Mutations in a nanobody designed against phosphopantetheine adenylyltransferase

The nanobody covered a partly helical surface of bacterial phosphopantetheine adenylyltransferase, where exposed hydrophobic side chains lay among charged ones, with loops alongside. All structures and binding outcomes described here came from computation, not from experimental measurement.

Target sequence: MSVNRRIAVYPGTFDPITLGHIDVLRRAGHIFDHVMVAVAPSDSKSPWFSLDERLAMAREACSDLPNVSVETLSGLTAEFARSRGAAVIIRGLRKFSDFEFEFDLAHANRLLAPEIETVVLMPSKEQFVTSSSFVKDIARHRIAAAADFVPPCVMPRLKAKMATLSK

Starting nanobody sequence: QVQLQESGGGLVQPGGSLRLSCAASGSISNFVFMGWYRQAPGKQRELVAAITSSGTPGYADSVKGRFTISRDNAKNTVYLQMNSLKPEDTAVYYCTANREGERSLYWGQGTQVTVSS

Modelled complex:
């Protein structure tokens, strides 16, 4: 299957999607004609939000971004990208400790799908520390402060989640 | 926690064959890939073969045409058939896997492969 150099996949759990993710997507929009946000259906850490909730939040958050679509990720990201005609996998790099894994993952993807390239985009310094884990930590201590780090559509879901978590 | 255990290493003459096995202690259904790294003394580790959950294999140029990776989901095992072995294939071979959603790899303990006349 042929791939298009101007189509990229941005994979992640997005639990929830954050302004850090949106910043990466905005930067990707300067490079690629289309970006597919690929939401992982599961992870070993038991996400706060269901797959359907994470898809809904991502779609709402990206509704004003031109040429962004949201799908469920299945299998290896490189195979998913190939099946959708995308030539590029976008990874965000926020912490040095993530680099070793990203390096190994990129090598595996190259071995398994050599026509697919991995591109690392760095968020702006305003969003450098913004991750789903960071947002969750803020929400546990100061839920109102989380508003500075998530798309507006995420706040109601975050508040509802906090109302159901025991102390 | 899943553990990976390699077996099948040993001493073999150039041109010979070996089959490595990597058995997982639990289901491999949510691993997005499994693969084999090797590391010779004083060298950096090298990913030589990998296989996706759907069964698509990939190979490093140094082993392409000589090594074949396969998986048996019912036995939670991945195999590396190594043919036409050369002295430069001498290394410790490590099984590795990535579980969907995790930002780390599982690693086995390694099995020694020595190709010497």
């Amino acid at each position: 299957m042929s791939v298009n150099r101007r189509i990229a996949v941005y994979p992640g759990t997005f639990d929830p999607i954050t302004l850090g993710h949106i910043d990466v997507l905005r930067r990707a929009g300067h490079i690629f004609d289309h970006v597919m946000v690929a939401v992982a259906p599961s992870d070993s850490k038991s996400p706060w939000f269901s797959l359907d909730e994470r898809l809904a939040m991502a779609r709402e958050a990206c509704s004003d971004l031109p040429n962004v679509s949201v799908e469920t990720l299945s299998g290896l990201t490189a195979e998913f990208a190939r099946s959708r005609g995308a030539a590029v996998i976008i990874r965000g790099l926020r912490k040095f400790s993530d680099f070793e894994f990203e390096f190994d993952l990129a090598h595996a993807n190259r071995l398994l799908a050599p026509e697919i390239e991995t591109v690392v985009l760095m968020p702006s310094k305003e969003q450098f520390v913004t991750s789903s884990s960071f947002v969750k930590d803020i929400a546990r201590h100061r839920i109102a402060a989380a508003a500075d780090f998530v798309p507006p559509c995420v706040m109601p879901r975050l508040k509802a989640k906090m109302a159901t978590l025991s102390k | 926690q899943v553990q990976l255990q390699e077996s099948g290493g040993g001493l073999v003459q150039p041109g010979g064959s070996l089959r490595l096995s990597c058995a997982a202690s639990g289901s491999i259904s949510n691993f997005v890939f499994m693969g084999w790294y090797r590391q010779a003394p004083g060298k950096q580790r090298e990913l030589v073969a990998a296989i996706t959950s759907s069964g698509t294999p990939g190979y490093a140029d140094s082993v392409k045409g000589r090594f074949t990776i396969s998986r048996d989901n019912a036995k939670n095992t991945v195999y590396l058939q190594m043919n036409s072995l050369k002295p430069e294939d001498t290394a410790v071979y490590y099984c590795t896997a990535n579980r969907e959603g995790e930002r780390s790899l599982y690693w086995g303990q390694g099995t020694q492969v020595t190709v010497s006349s």

Residues were numbered sequentially along each chain, not by an antibody scheme. Initially, the binder's CDR2 residues Thr52, Ser54 and Thr56 were hydrogen-bonded to target Glu79. Binder Phe33, Leu47 and Ala50 covered a hydrophobic patch formed by target Ala108, Leu111 and Leu112, while CDR3 lay against target Phe101. Each step was compared with the baseline, the best design up to that point.

The first step put tryptophan in place of both Ala50 and Tyr59 in CDR2. Owing to these mutations, the predicted complex weakened greatly, and no reliable binding arrangement emerged. Ala50 had rested against target Leu112, whereas Tyr59 had only grazed target Leu111. A bulky indole at the close-fitting position 50 may have held the surfaces apart, although the paired change could not establish this.

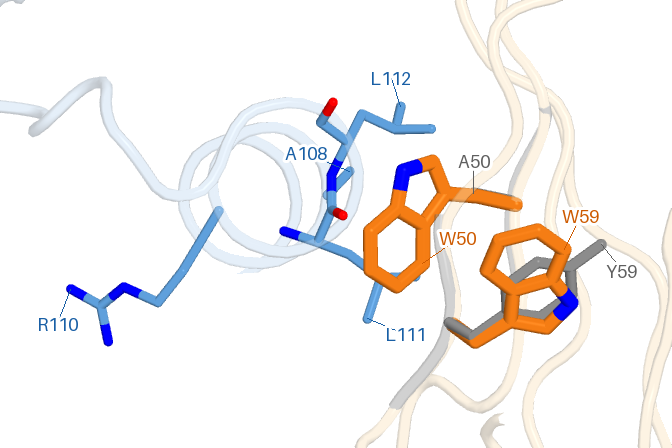
Tryptophan in place of Ala50 and Tyr59, laid onto the earlier design's pose near target Ala108, Leu111 and Leu112, with old side chains gray, new ones orange and target residues blue. Dashes in these pictures mark polar contacts in a single prediction; the description keeps to bonds found in a majority of the models.

With glutamine in place of Glu100 in the binder's CDR3, the predicted effect on binding was essentially null. The glutamate had leaned on target Pro41, while the amide only skimmed that loop and target Leu73 and Gly75. Binder Thr52 lost contact with target Leu76, and binder Thr56 its hydrogen bond to target Glu79. The negative charge appeared dispensable, and the baseline stood.

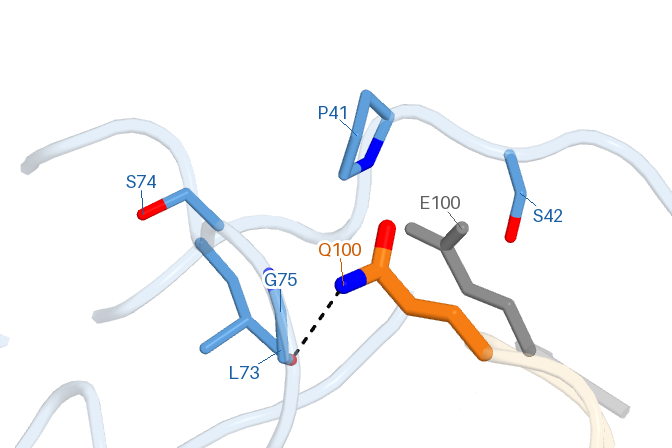
Glutamine in place of binder Glu100, near target Pro41, Leu73 and Gly75.

After threonine was put in place of Val32 in CDR1, predicted binding was about unchanged. Valine had packed against target Leu76, which the similarly shaped but more polar threonine scarcely reached. That contact seemed to contribute little, and valine was retained.

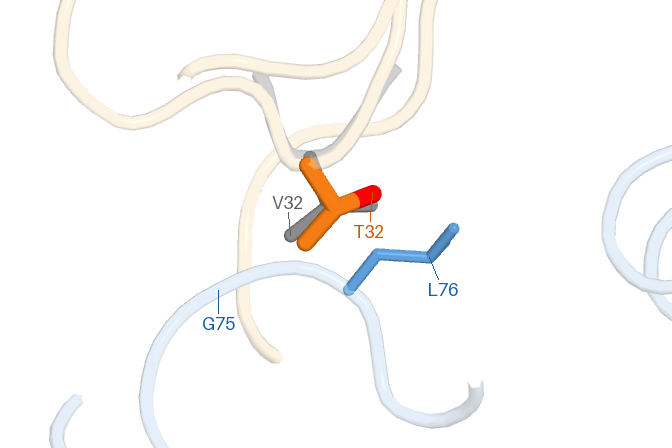
Threonine in place of binder Val32, beside target Gly75 and Leu76.

The variant with leucine in place of binder Glu100 was expected to bind about as well as the baseline. Leucine kept the contact with target Pro41 and added one with target Leu73, a natural hydrophobic partner, but binder Thr52 again left target Leu76. With no net gain, the mutation was dropped.

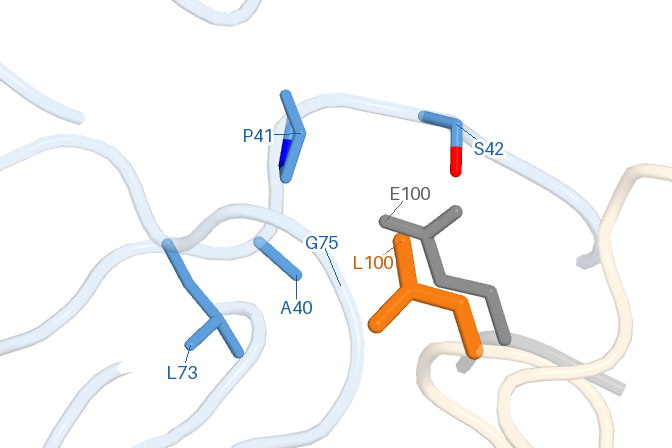
Leucine in place of binder Glu100, near target Pro41 and Leu73.

For isoleucine in place of Thr52 together with asparagine in place of Ser54, predicted binding was sharply down. No dependable pose was found. Both original CDR2 hydroxyls had bonded to target Glu79; isoleucine cannot do so, and asparagine presents its donor farther from the backbone. Disruption of this polar anchor was a plausible cause, though neither mutation was tested alone.

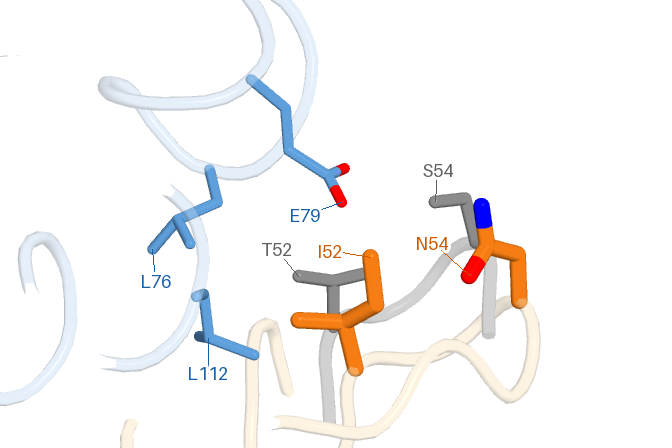
Isoleucine in place of binder Thr52 and asparagine in place of Ser54, near target Leu76, Glu79 and Leu112.

In terms of predicted binding, asparagine in place of Ser53 with tryptophan in place of Tyr59 was neither a gain nor a loss, and neither was kept. Binder position 53 made no persistent contact in either form, and tryptophan brushed target Leu111 as tyrosine had. This tolerance pointed to Trp50 as the likelier problem in the first step.

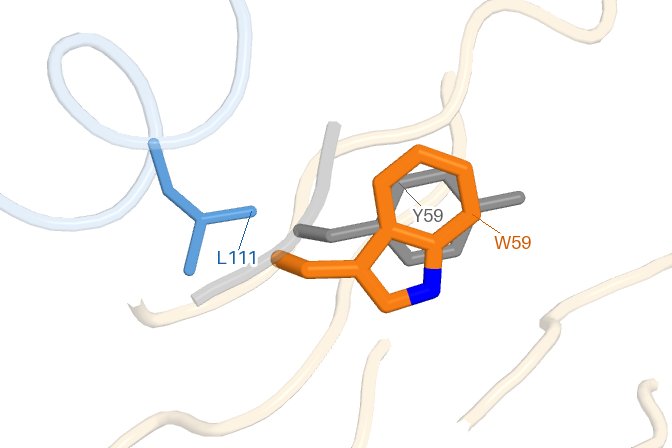
Tryptophan in place of binder Tyr59, beside target Leu111.

With asparagine in place of Ser53 on its own, the modelled complex held about as well as before. The side chain still found no lasting partner, although neighboring Ser54 lost its hydrogen bond to target Glu79. That bond alone was apparently expendable, and the starting design remained the baseline.

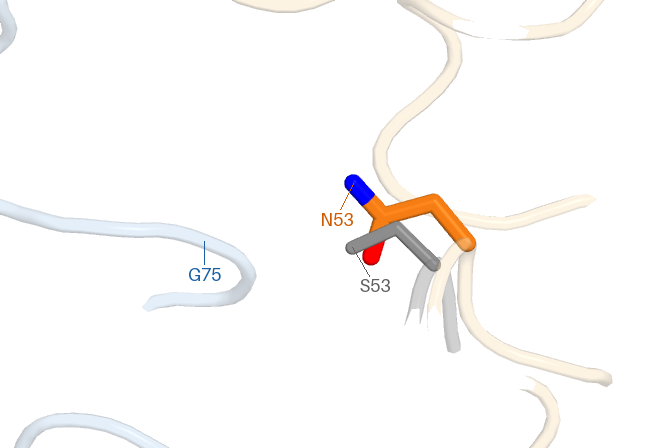
Asparagine in place of binder Ser53, near target Gly75.

The predicted effect of serine in place of Thr52 was favorable, and this variant became the baseline. Serine kept the hydrogen bond to target Glu79 while giving up threonine's packing against target Leu76, Glu79 and Leu112. Lost packing would not itself explain a gain, but removing the methyl group may have let CDR2 settle more comfortably.

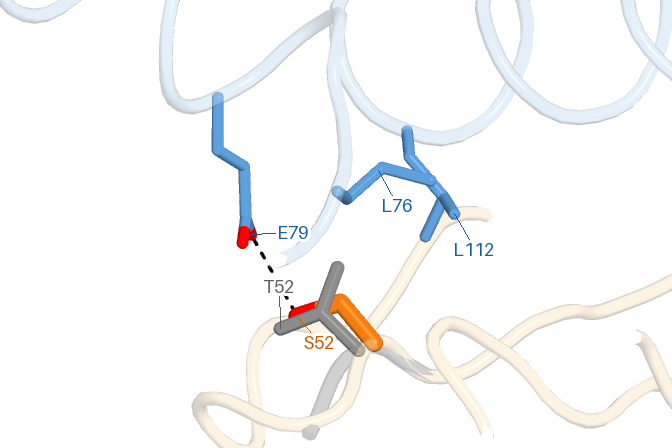
Serine in place of binder Thr52, among target Leu76, Glu79 and Leu112.

After aspartate was put in place of the new Ser52, predicted binding was reduced. Aspartate lay against target Leu76, and the hydrogen bonds from binder positions 52, 54 and 56 to target Glu79 all disappeared, probably because the carboxylates repelled each other. Binder Phe33 gained contact with target Leu105, but binder Glu100 left target Pro41. Serine stayed.

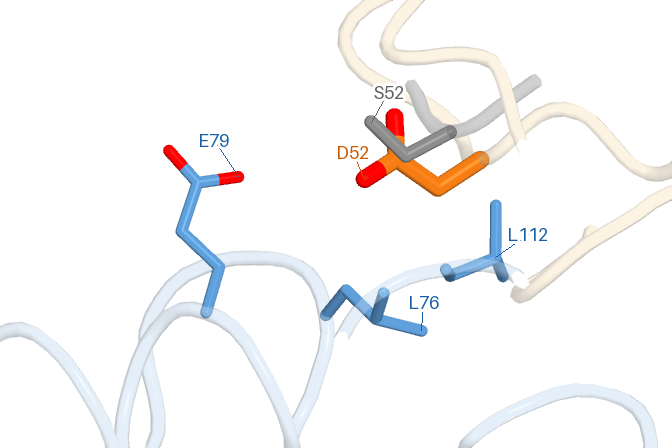
Aspartate in place of binder Ser52, among target Leu76, Glu79 and Leu112.

The variant with tyrosine in place of Asn98 in CDR3 was predicted to bind better and was carried forward. Asparagine had packed only against target Phe101, whereas the aromatic ring also covered target Leu105, as did binder Phe33. Binder Glu100 shifted from target Pro41 to Leu73 and formed a hydrogen bond to target Thr77, while binder Arg103 drew away from target Phe101 and the like-charged Arg91. The ring seemed both to bury hydrophobic surface and to reposition the loop.

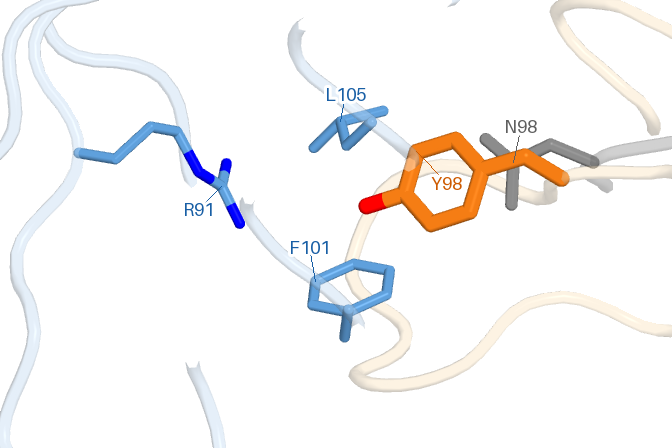
Tyrosine in place of binder Asn98, near target Arg91, Phe101 and Leu105.

For alanine in place of Val32 combined with glutamine in place of binder Glu100, predicted binding was flat. Alanine still met target Leu76 but no longer Gly75, and binder Phe33 lost its contact with that leucine. Glutamine preserved the packing against target Leu73 and the hydrogen bond to target Thr77, so neither required a charge. The baseline was unchanged.

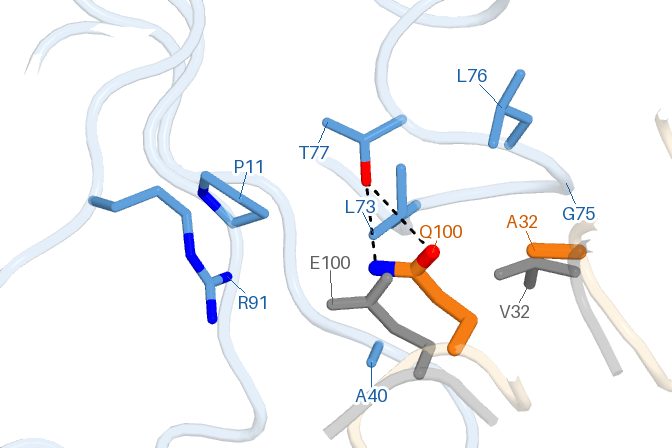
Alanine in place of binder Val32 and glutamine in place of Glu100, near target Leu73, Leu76 and Thr77.

In terms of predicted binding, glycine in place of both Arg99 and Glu100 in CDR3 fell behind the baseline. Arg99 had rested on target Ser44, and Glu100 had engaged target Leu73 and Thr77; the glycines merely grazed target Asp43 and Ala40. Binder Glu102 also lost its hydrogen bond to target Ser44. Missing side chains and a more flexible loop could both have contributed, and the pair was rejected.

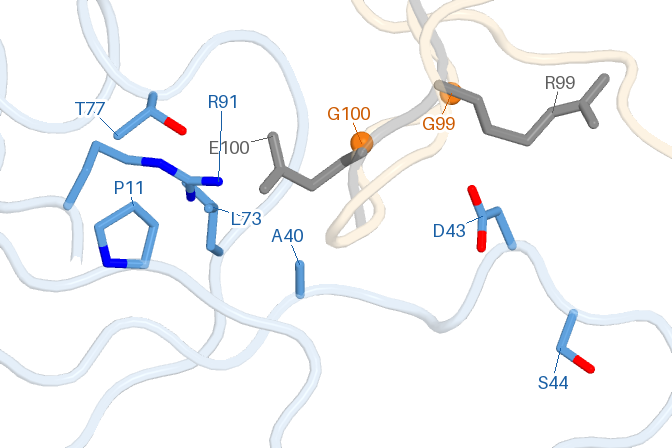
Glycine in place of binder Arg99 and Glu100, near target Ser44, Leu73 and Thr77.

Owing to alanine in place of Val32 together with histidine in place of Ser104 in CDR3, the predicted complex strengthened, and both entered the baseline. Alanine again kept only its contact with target Leu76, and histidine, like serine, hardly met target Phe101. Binder Glu100, however, now packed against target Thr77 and bonded to its backbone, although binder Arg103 returned toward target Arg91. The benefit may have come indirectly through the seating of CDR3, and could not be assigned to either mutation.

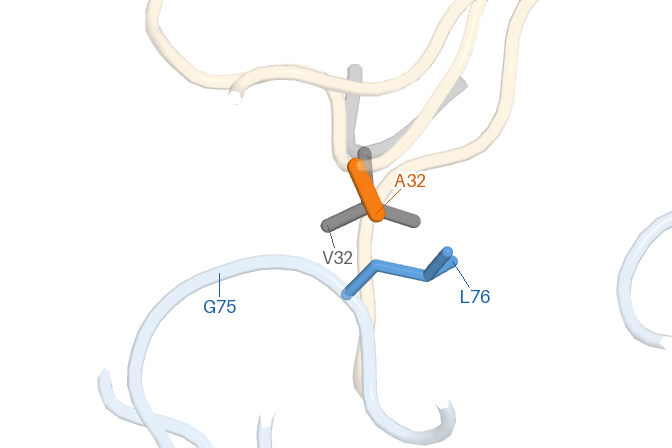
Alanine in place of binder Val32, beside target Gly75 and Leu76.

The predicted effect of tyrosine in place of Ser52 was unfavorable, so serine was kept. Tyrosine packed against target Leu76 and Leu112 and bonded to target Asn109, but abandoned target Glu79. Binder Ala32 lost target Leu76, and binder Glu100 lost its packing and backbone bond with target Thr77. The large ring apparently won its contacts by displacing neighboring loops.

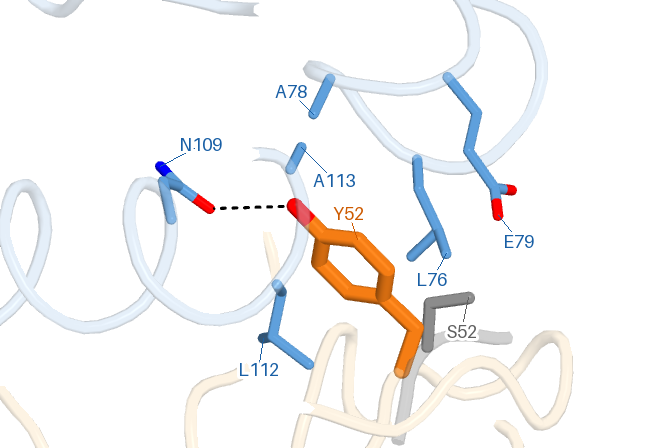
Tyrosine in place of binder Ser52, among target Leu76, Glu79, Asn109 and Leu112.

After asparagine was restored in place of Tyr98, with glutamine in place of binder Glu102, predicted binding was reduced and the baseline stood. Asparagine only skimmed target Phe101 and Leu105, and glutamine touched target Ser44 without the former hydrogen bond. Binder Glu100 lost its hold on target Leu73 and Thr77. This agreed with the earlier benefit of tyrosine, though the glutamine may also have mattered.

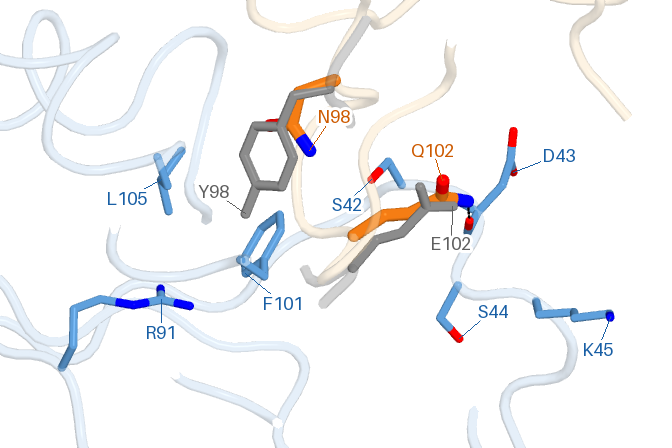
Asparagine in place of binder Tyr98 and glutamine in place of Glu102, near target Ser44, Phe101 and Leu105.

The variant with serine in place of Asn30 in CDR1 and asparagine in place of Ser53 was expected to bind much as before. Position 30 stayed clear of the target, and position 53 lost only a glancing contact with target Gly75 and Leu76. Binder Arg103 gave up its salt bridge to target Glu102 at no evident cost. Neither mutation was adopted.

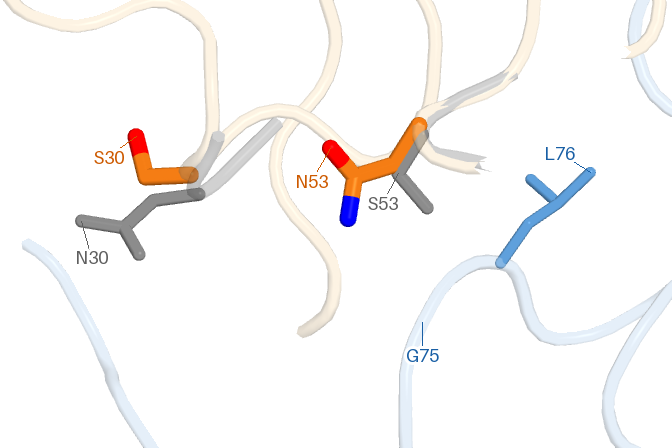
Serine in place of binder Asn30 and asparagine in place of Ser53, near target Gly75 and Leu76.

For glycine in place of Tyr59 with leucine in place of Tyr98, predicted binding was far down, and both were discarded. Leucine reached target Phe101 but not Leu105, and binder Glu100 again parted from target Leu73 and Thr77, suggesting that hydrophobicity without the ring's reach was insufficient. Position 59 remained marginal to target Leu111, but glycine there could have loosened the nanobody itself.

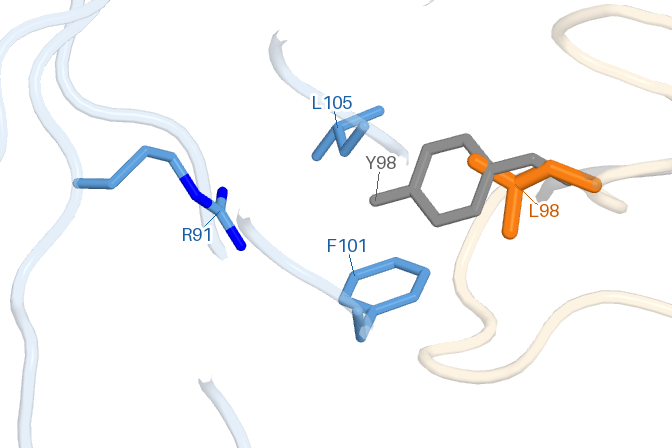
Leucine in place of binder Tyr98, near target Arg91, Phe101 and Leu105.

In terms of predicted binding, phenylalanine in place of the binder's Leu105 in CDR3 was level with the baseline. It kept leucine's contacts with target Phe101 and Asp104 and also reached the target's own Leu105. The extra contact brought no clear advantage, perhaps because binder Tyr98 and Phe33 already covered that residue, and leucine remained.

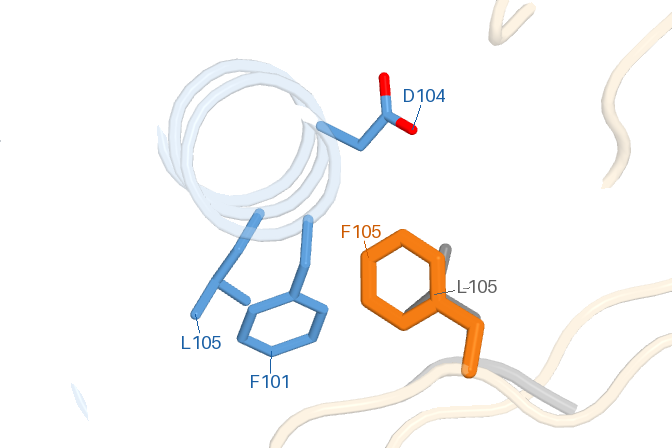
Phenylalanine in place of binder Leu105, near target Phe101, Asp104 and Leu105.

The best design overall carried alanine in place of Val32, serine in place of Thr52, tyrosine in place of Asn98 and histidine in place of Ser104. It had a confidently modelled interface and was predicted to bind far better than the starting nanobody.

Final nanobody sequence: QVQLQESGGGLVQPGGSLRLSCAASGSISNFAFMGWYRQAPGKQRELVAAISSSGTPGYADSVKGRFTISRDNAKNTVYLQMNSLKPEDTAVYYCTAYREGERHLYWGQGTQVTVSS

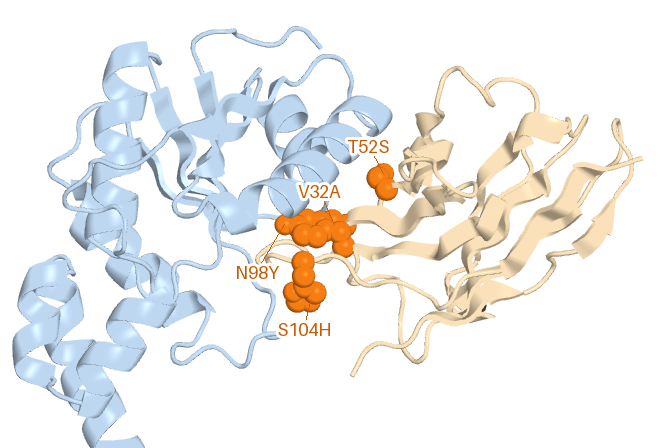
The whole final complex, with the target pale blue, the binder pale orange and side chains that differ from the start as orange spheres.

Taken together, the predictions favored small hydroxyl side chains around target Glu79, especially serine at binder position 52, supported by Ser54 and Thr56. They favored tyrosine at binder position 98, spanning target Phe101 and Leu105, and a side chain at position 100 able to reach target Leu73 and Thr77, with no need for charge. Alanine at 32 and histidine at 104 were favored as a pair. Binder Phe33, Leu47 and Ala50 covered the hydrophobic patch around target Leu112, and framework Arg45 formed salt bridges to target Glu100 and Asp104, although of these only Ala50 was varied. Binder positions 30 and 53 offered little. The predictions argued against acidic or bulky residues at 52 and, less certainly because the mutations came in pairs, against bulk at 50, smaller residues at 98, and glycines at 99 and 100.